# Reading a nanobody interface on L-rhamnose mutarotase

## The site and the starting interface

The site on this target poses a mixed chemical problem. Acidic side chains are scattered around a nonpolar patch, and small alanines and glycines lie between them. A binder must therefore offer positive charge in some places and greasy, well-fitted surface in others, often from neighboring residues of one loop.

The target is L-rhamnose mutarotase from a Chloroflexota bacterium, an enzyme that interconverts the two ring forms of the sugar L-rhamnose. The binder is a nanobody, a single antibody domain that makes contact mostly through three loops, CDR1 to CDR3. Every structure and binding effect described here was computed; none was measured in a laboratory.

Target sequence: MAMHSAGPYMLKEWNTSMQRIAFALPIKPDRVDEYRRTHAAVWEELQEENTRAGIRNFSVFLFGHHAIGYLECDDWDRAGAYLDASDVQARWQALHEDILDVDTASGLVPLEMLEPVFYQE

Starting nanobody: QVQLVESGGGLVQPGGSLRLSCAASGFDLGKKYVYWVRQAPGKGPEWLSHMGGFGDNGKYTDSVKGRFTISRDNAKNTLYLQMNSLKPDDTAVYYCVARGFFRPGRYYWGQGTQVTVSS

Here is the predicted structure of the unmutated complex.
């Protein structure tokens, strides 16, 4: 009987571990104050959409010309896919179209995932 | 399930025009960052133009600004590149590329369409 030969380590379909996600967004240097203003009154509809995506403990910090986001979720690939399909999120992104510093030649969207290097419970 | 199909390439003389189309299926093009990318023989990819999930405002590199126009028709789920004042240096395979905002490593590429600008 081979039902336990692979064990749970071979089946990664059910990842229940909480993920801690951090990212950076470049902001046009002359639009940081506008970014601050939009985030002082984040739409309730967007907050609800983030909750529906499975996001918890979402904080955004400013560092120079960058927004640094931190959030927690059970499955970032699922949460990211949900947000990428969301009409509410698309409208929020449209509001920031000329605030975020997007470089066509780089081929990158502005969101840069940050590498975790330490965690303490 | 996800597919991008380019069309509209061909042979054109310098100074001519072409309009490329990219039909998307399996996802909503209006919610993605979308790009036109070209690759000439022996060169790396050149990211020419993009639109965010907003529909209206195209962005361009300096090499094509003023000559090329990106647009999309969300009802047809189709991206376009209008190319005017074509030069021999524009000869390349042109690709449509789409990606989400929150999953930056997930790129969807078309198979490409050849544009040749020659006398």
């Amino acid at each position: 009987m081979a039902m336990h030969s692979a064990g749970p380590y071979m089946l990664k379909e059910w990842n229940t571990s909480m993920q801690r996600i951090a990212f950076a967004l470049p902001i046009k240097p002359d639009r940081v104050d506008e970014y601050r203003r939009t985030h002082a009154a984040v739409w309730e509809e967007l907050q609800e959409e983030n909750t529906r995506a499975g996001i918890r403990n979402f904080s955004v910090f400013l560092f120079g010309h960058h927004a640094i986001g931190y959030l927690e979720c059970d499955d970032w690939d699922r949460a990211g896919a949900y947000l990428d399909a969301s009409d509410v999120q698309a409208r929020w992104q449209a509001l920031h179209e000329d605030i975020l510093d997007v470089d066509t030649a780089s081929g990158l969207v502005p969101l840069e995932m940050l590498e975790p290097v330490f965690y303490q419970e | 399930q996800v597919q991008l199909v380019e069309s509209g390439g061909g042979l054109v003389q310098p100074g001519g025009s072409l309009r490329l189309s990219c039909a998307a299926s399996g996802f909503d093009l209006g919610k993605k960052y979308v790009y036109w990318v070209r690759q000439a023989p022996g060169k790396g990819p050149e990211w020419l133009s993009h639109m965010g999930g907003f529909g209206d405002n195209g962005k361009y590199t300096d090499s094509v600004k003023g000559r090329f126009t990106i647009s999309r028709d969300n009802a047809k789920n189709t991206l376009y590149l209008q190319m005017n004042s074509l030069k021999p240096d524009d000869t390349a395979v042109y690709y449509c590329v789409a990606r989400g905002f929150f999953r930056p490593g997930r790129y969807y590429w078309g198979q490409g369409t050849q544009v040749t600008v020659s006398s």

Numbering runs sequentially along each chain, not by an antibody scheme. In the starting model, the binder's CDR3 covered the nonpolar patch with Phe101 and Phe102, while its Lys31, Lys59, Arg103 and Arg106 faced acidic target residues. This design was the first template, the running best against which each variant was compared.

## CDR1 and the start of CDR3

The first variant was K31L, in CDR1. Its grip on the target was predicted to loosen. Lys31 had packed on the target's Ala85, Ser86 and Asp87 and formed a salt bridge with Asp87. Leu31 could not be placed with confidence. Leucine carries no charge, so the lost salt bridge may have contributed. The template stayed as it was.

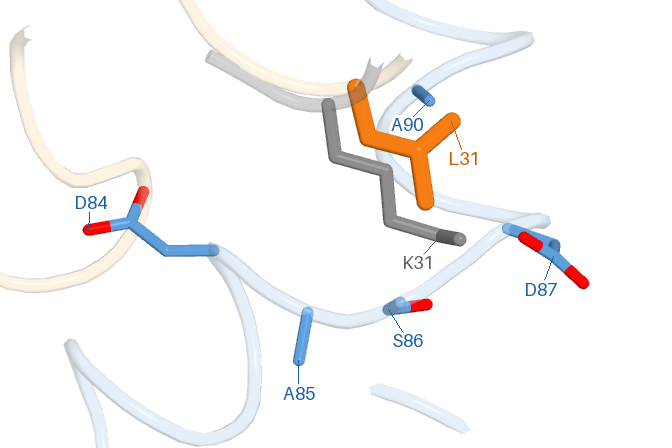
K31L laid onto the template's pose, with the old side chain in gray, the new one in orange and target residues Asp84, Ala85, Ser86, Asp87 and Ala90 in blue. Here and below, any dashes link polar atoms that lie close in one sampled model; the discussion ignores those that don't recur across predictions.

What was modeled next was Y35S, also in CDR1, and it appeared to leave binding to the target about unaffected. Tyr35 had packed on the target's Gly107, which Ser35 only grazed. The ring's contact with this one glycine probably contributed little. The template was kept.

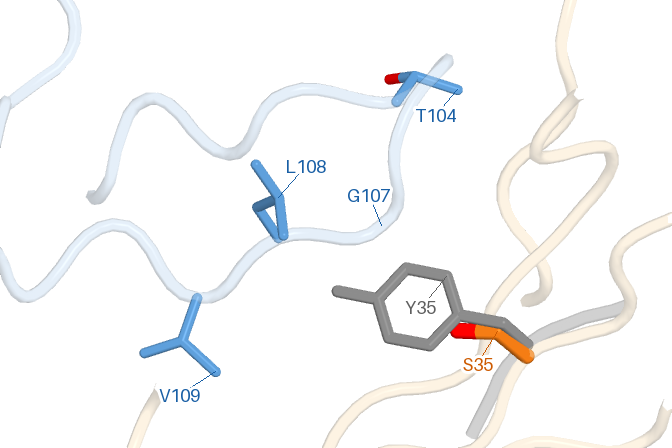
Y35S, shown with target residues Thr104, Gly107, Leu108 and Val109.

With R99K, at the start of CDR3, binding came out far weaker, by prediction, than for the template. The side chain of Arg99 had hydrogen-bonded to the backbone of the target's Gly107 and packed on Val109. No reliable position emerged for Lys99. Lysine keeps the positive charge but has a different hydrogen-bonding group, so charge alone was probably not enough here. The replacement was dropped.

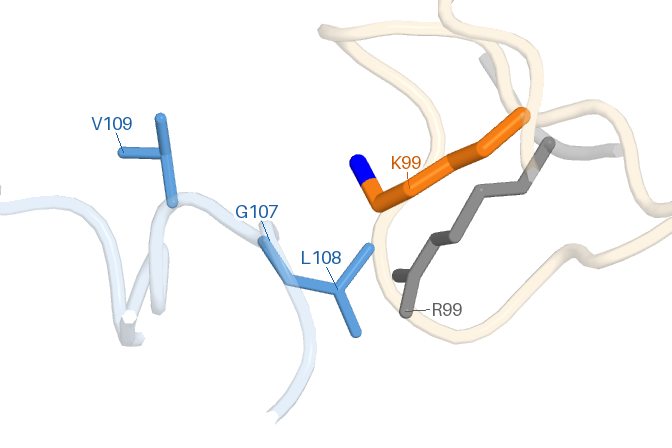
R99K, shown with target residues Gly107, Leu108 and Val109.

## CDR1, CDR2 and the middle of CDR3

The outcome modeled for K31W was a destabilized complex with the target. This replacement returned to Lys31 and its salt bridge with Asp87. Trp31, like Leu31, had no trustworthy placement. Tryptophan adds a large aromatic surface but no charge, which again suggests that the charge was useful in this template. The template did not change.

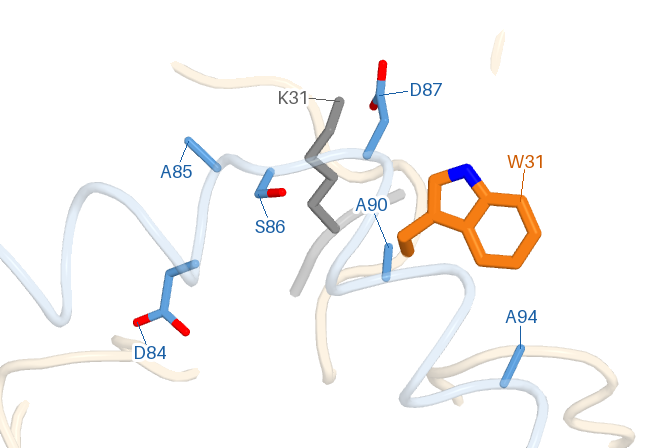
K31W laid onto the template's pose, with target residues Asp84, Ala85, Ser86, Asp87, Ala90 and Ala94.

With K59Y introduced, the predicted affinity of the binder for the target fell sharply. Lys59, in CDR2, had formed a salt bridge with the target's Glu97. The model gave no dependable view of Tyr59. Tyrosine is neutral, so it could not replace that ionic contact, a likely part of the loss. Lys59 was retained.

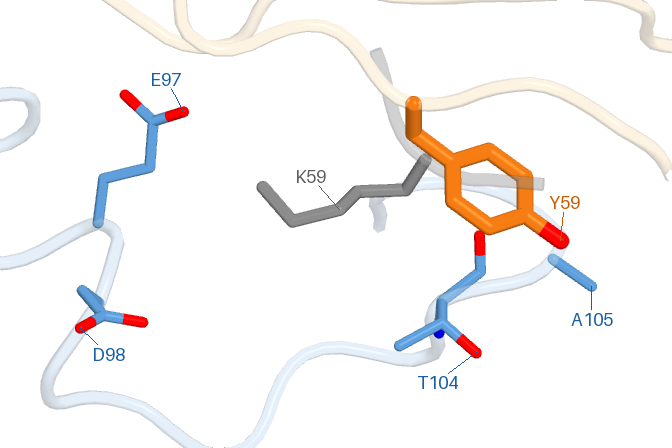
K59Y, shown with target residues Glu97, Asp98, Thr104 and Ala105.

The grip of the P104F variant on the target was predicted to loosen greatly. Pro104, in CDR3, had made only light contact with the target's Val109, Leu111 and Met113, and Phe104 could not be placed reliably. Such slight contacts do not explain so large a loss, though phenylalanine's extra bulk may have been hard to accommodate. The proline stayed.

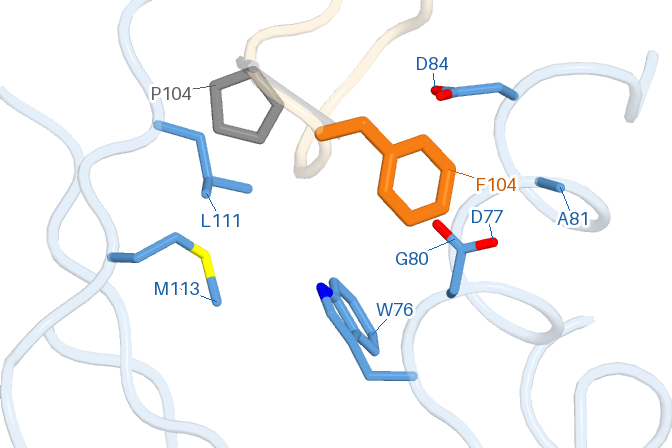
P104F laid onto the template's pose, with target residues Trp76, Asp77, Gly80, Ala81, Asp84, Leu111 and Met113.

What was modeled at the neighboring patch was F102H, and it appeared to impair binding to the target severely. Phe102 had packed on the target's Trp76, Gly80, Leu83, Asp84, Gln89 and Leu111, while its backbone hydrogen-bonded to Asp84. His102 had no clear pose. Histidine is aromatic but more polar, so it probably suits this largely nonpolar surroundings less well. Phe102 remained in the template.

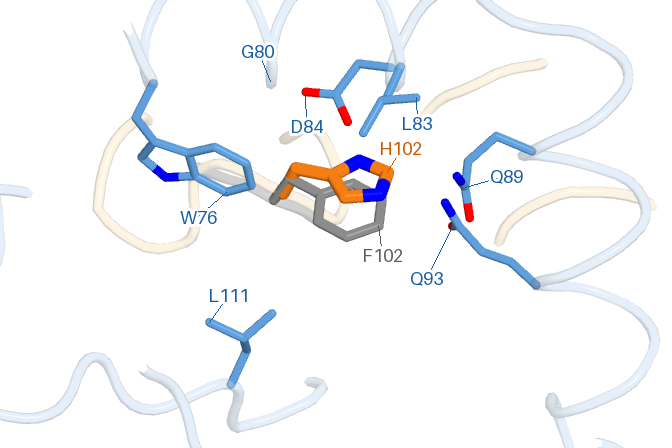
F102H, shown with target residues Trp76, Gly80, Leu83, Asp84, Gln89, Gln93 and Leu111.

## The tip of CDR2 and its CDR1 neighbor

With G53P, in CDR2, binding came out stronger, by prediction, than for the template. Gly53 had scarcely met the target's Ala90, whereas Pro53 packed on both Ala90 and Gln93. Lys31 also gained contact with Ala90. The added nonpolar surface of proline probably helped. G53P was carried forward into a new template.

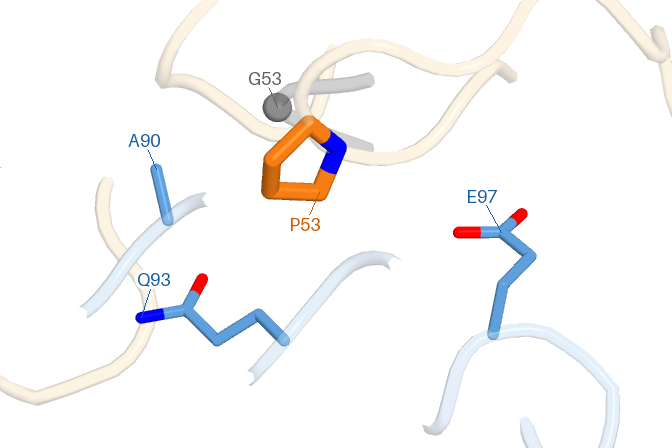
G53P, shown with target residues Ala90, Gln93 and Glu97.

The outcome of K31L, now tested beside Pro53, was a complex predicted to be strongly destabilized. In this template the side chain of Lys31 hydrogen-bonded to the backbone of the target's Ala85 and packed on Ser86, Asp87 and Ala90. Leu31 again lacked a confident placement. Its side chain cannot form a hydrogen bond, which may account for part of the loss. The template kept Lys31.

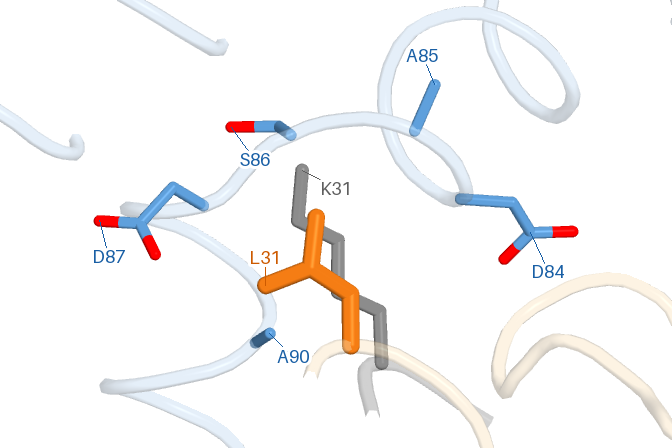
K31L in the template carrying Pro53, with target residues Asp84, Ala85, Ser86, Asp87 and Ala90.

With P53L introduced, the predicted affinity of the binder for the target fell. Leu53 lost the packing on Ala90 and only skimmed Gln93. Nearby, Lys31 lost its hydrogen bond to the Ala85 backbone but packed on Ala85, His50 lost its packing on Thr104, and Phe54 exchanged Arg91 for Ala94. Leucine is nonpolar too, so proline's compact shape may have mattered. Pro53 stayed.

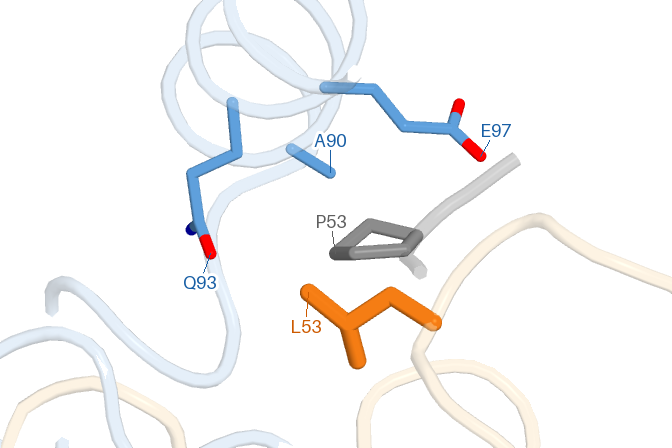
P53L, shown with target residues Ala90, Gln93 and Glu97.

## The aromatic and charged face of CDR3

The grip of the F102L variant on the target was predicted to loosen greatly. Phe102 still had the broad packing and backbone hydrogen bond described above, but Leu102 could not be placed confidently. Leucine is nonpolar without being aromatic, so greasiness alone was probably insufficient at this position. Phe102 was kept.

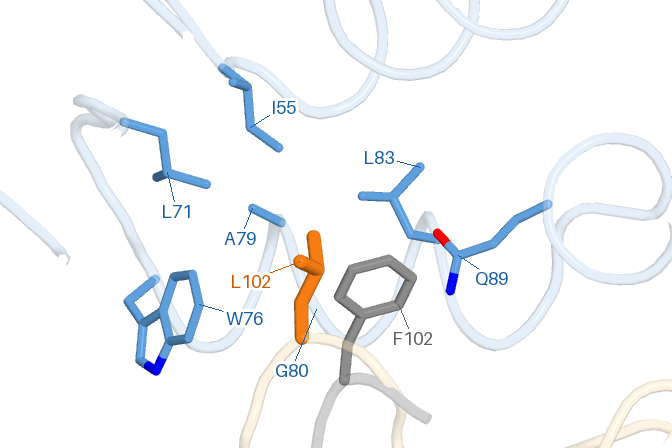
F102L, shown with target residues Ile55, Leu71, Trp76, Ala79, Gly80, Leu83 and Gln89.

What was modeled in the next variant was F101Y+R103F+Y107F, and it appeared to impair binding to the target severely. Phe101 had packed on the target's Leu25, Gln93, Leu100, Pro110 and Leu111, with a backbone hydrogen bond to Asp84. Arg103 had formed salt bridges with Asp77 and Asp84, and the side chain of Tyr107 had hydrogen-bonded to the Gly107 backbone. None of the three new residues had a clear pose. Losing the positive charge at 103 is a plausible cause, but the combination cannot isolate it. None was carried forward.

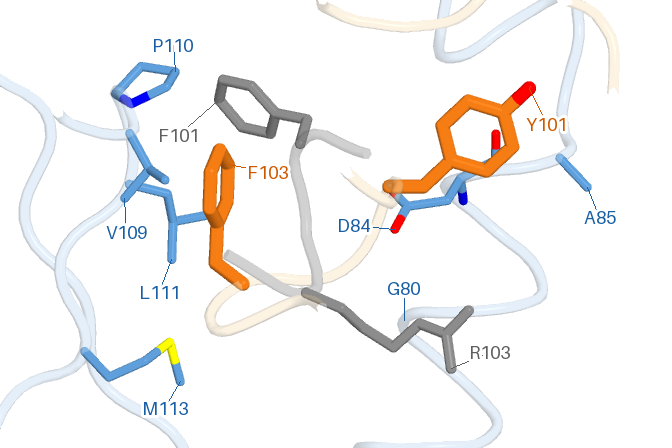
F101Y and R103F laid onto the template's pose, with target residues Gly80, Asp84, Ala85, Val109, Pro110, Leu111 and Met113.

## CDR2 alongside CDR1 and CDR3

With F54G, in CDR2, binding came out far stronger, by prediction, than for the template. Phe54 had packed on the target's Ala90 and Arg91; Gly54 merely brushed Ala90 and Ala94. Asn57 gained a hydrogen bond to Asp98, but Lys31 lost its hydrogen bond to the Ala85 backbone, Pro53 lost its packing on Ala90, and the binder's Asp56 came near the like-charged Glu97. These mixed changes do not explain the large gain. F54G joined G53P in the template.

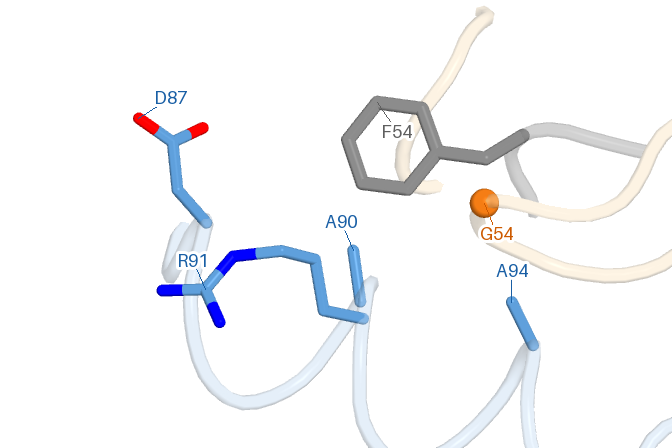
F54G, shown with target residues Asp87, Ala90, Arg91 and Ala94.

The outcome modeled for K31L+F102W+R103K was a more stable complex with the target. Leu31 kept Lys31's packing on Ala85, Ser86 and Asp87 but gave up the salt bridge with Asp87. Trp102 kept the contacts of Phe102 and added Phe23 and Leu111. Lys103 preserved the salt bridge with Asp77 and the backbone hydrogen bond to Asp84. Elsewhere, Lys32 gained a hydrogen bond to the Asp84 backbone, and Lys59 a salt bridge with Glu97. Tryptophan's larger aromatic surface may have helped, but the credit cannot be divided. All three replacements entered the template.

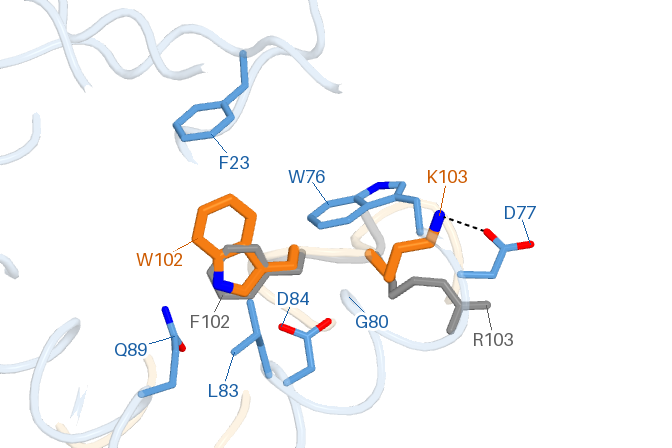
F102W and R103K, shown with target residues Phe23, Trp76, Asp77, Gly80, Leu83, Asp84 and Gln89.

## CDR1 and the nonpolar patch

With L31N introduced, the predicted affinity of the binder for the target held about steady. The side chain of Asn31 hydrogen-bonded to the Ala85 backbone and packed on Ala85, but the packing on Ser86 and Asp87 disappeared. A polar contact may have offset the lost packing. The template kept Leu31.

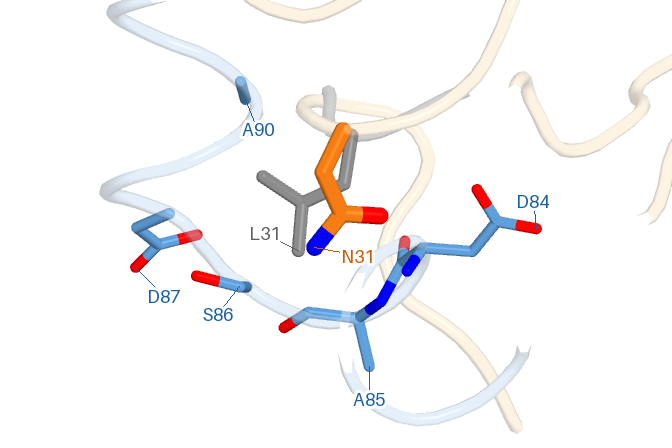
L31N, shown with target residues Asp84, Ala85, Ser86, Asp87 and Ala90.

The grip of the F101Y variant on the target was predicted to be about as firm as the template's. Tyr101 kept the backbone hydrogen bond to Asp84 and the packing on Gln93, Pro110 and Leu111, but lost Leu25. Trp102 gained a hydrogen bond to Gln89. Most of the packing survived, which probably explains the small effect. Phe101 stayed.

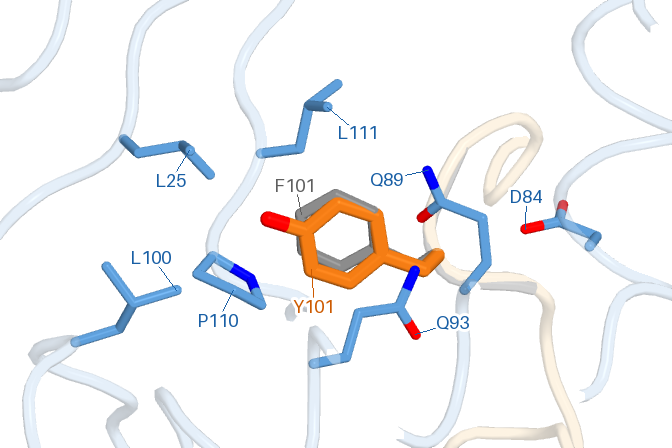
F101Y, shown with target residues Leu25, Asp84, Gln89, Gln93, Leu100, Pro110 and Leu111.

## The final design

The overall best was the template carrying K31L, G53P, F54G, F102W and R103K. It was predicted to bind far more strongly than the starting nanobody.

Final nanobody: QVQLVESGGGLVQPGGSLRLSCAASGFDLGLKYVYWVRQAPGKGPEWLSHMGPGGDNGKYTDSVKGRFTISRDNAKNTLYLQMNSLKPDDTAVYYCVARGFWKPGRYYWGQGTQVTVSS

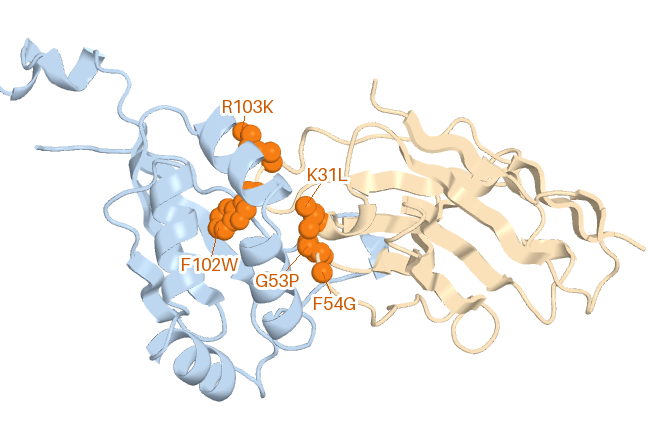
The whole final complex, with the target in pale blue, the binder in pale orange and the side chains that differ from the start as orange spheres.

## What this target wants from a binder

The predictions favor a large, nonpolar aromatic side chain at binder position 102, against the patch around the target's Trp76 and Leu83. Phenylalanine served there and tryptophan belonged to an improved combination, while histidine and leucine fared far worse. Position 101 accepted phenylalanine or tyrosine.

Charge matters around that patch. The predictions favor lysine at 59, facing Glu97, and arginine rather than lysine at 99, beside Gly107. At 103, arginine and lysine both paired with Asp77; avoiding a neutral residue there is sensible but unproven, since phenylalanine was tried only in combination.

In CDR2, they favor proline at 53 over glycine or leucine, and glycine at 54 over phenylalanine, although the contacts leave the second preference unexplained. At 104, proline is preferred to bulky phenylalanine.

Position 31 depends on its surroundings. Lysine was favored over leucine in the earlier templates, and over tryptophan in the first, yet leucine was part of a later improvement and asparagine then did about as well. Position 35 looked tolerant, at least of serine in the starting design.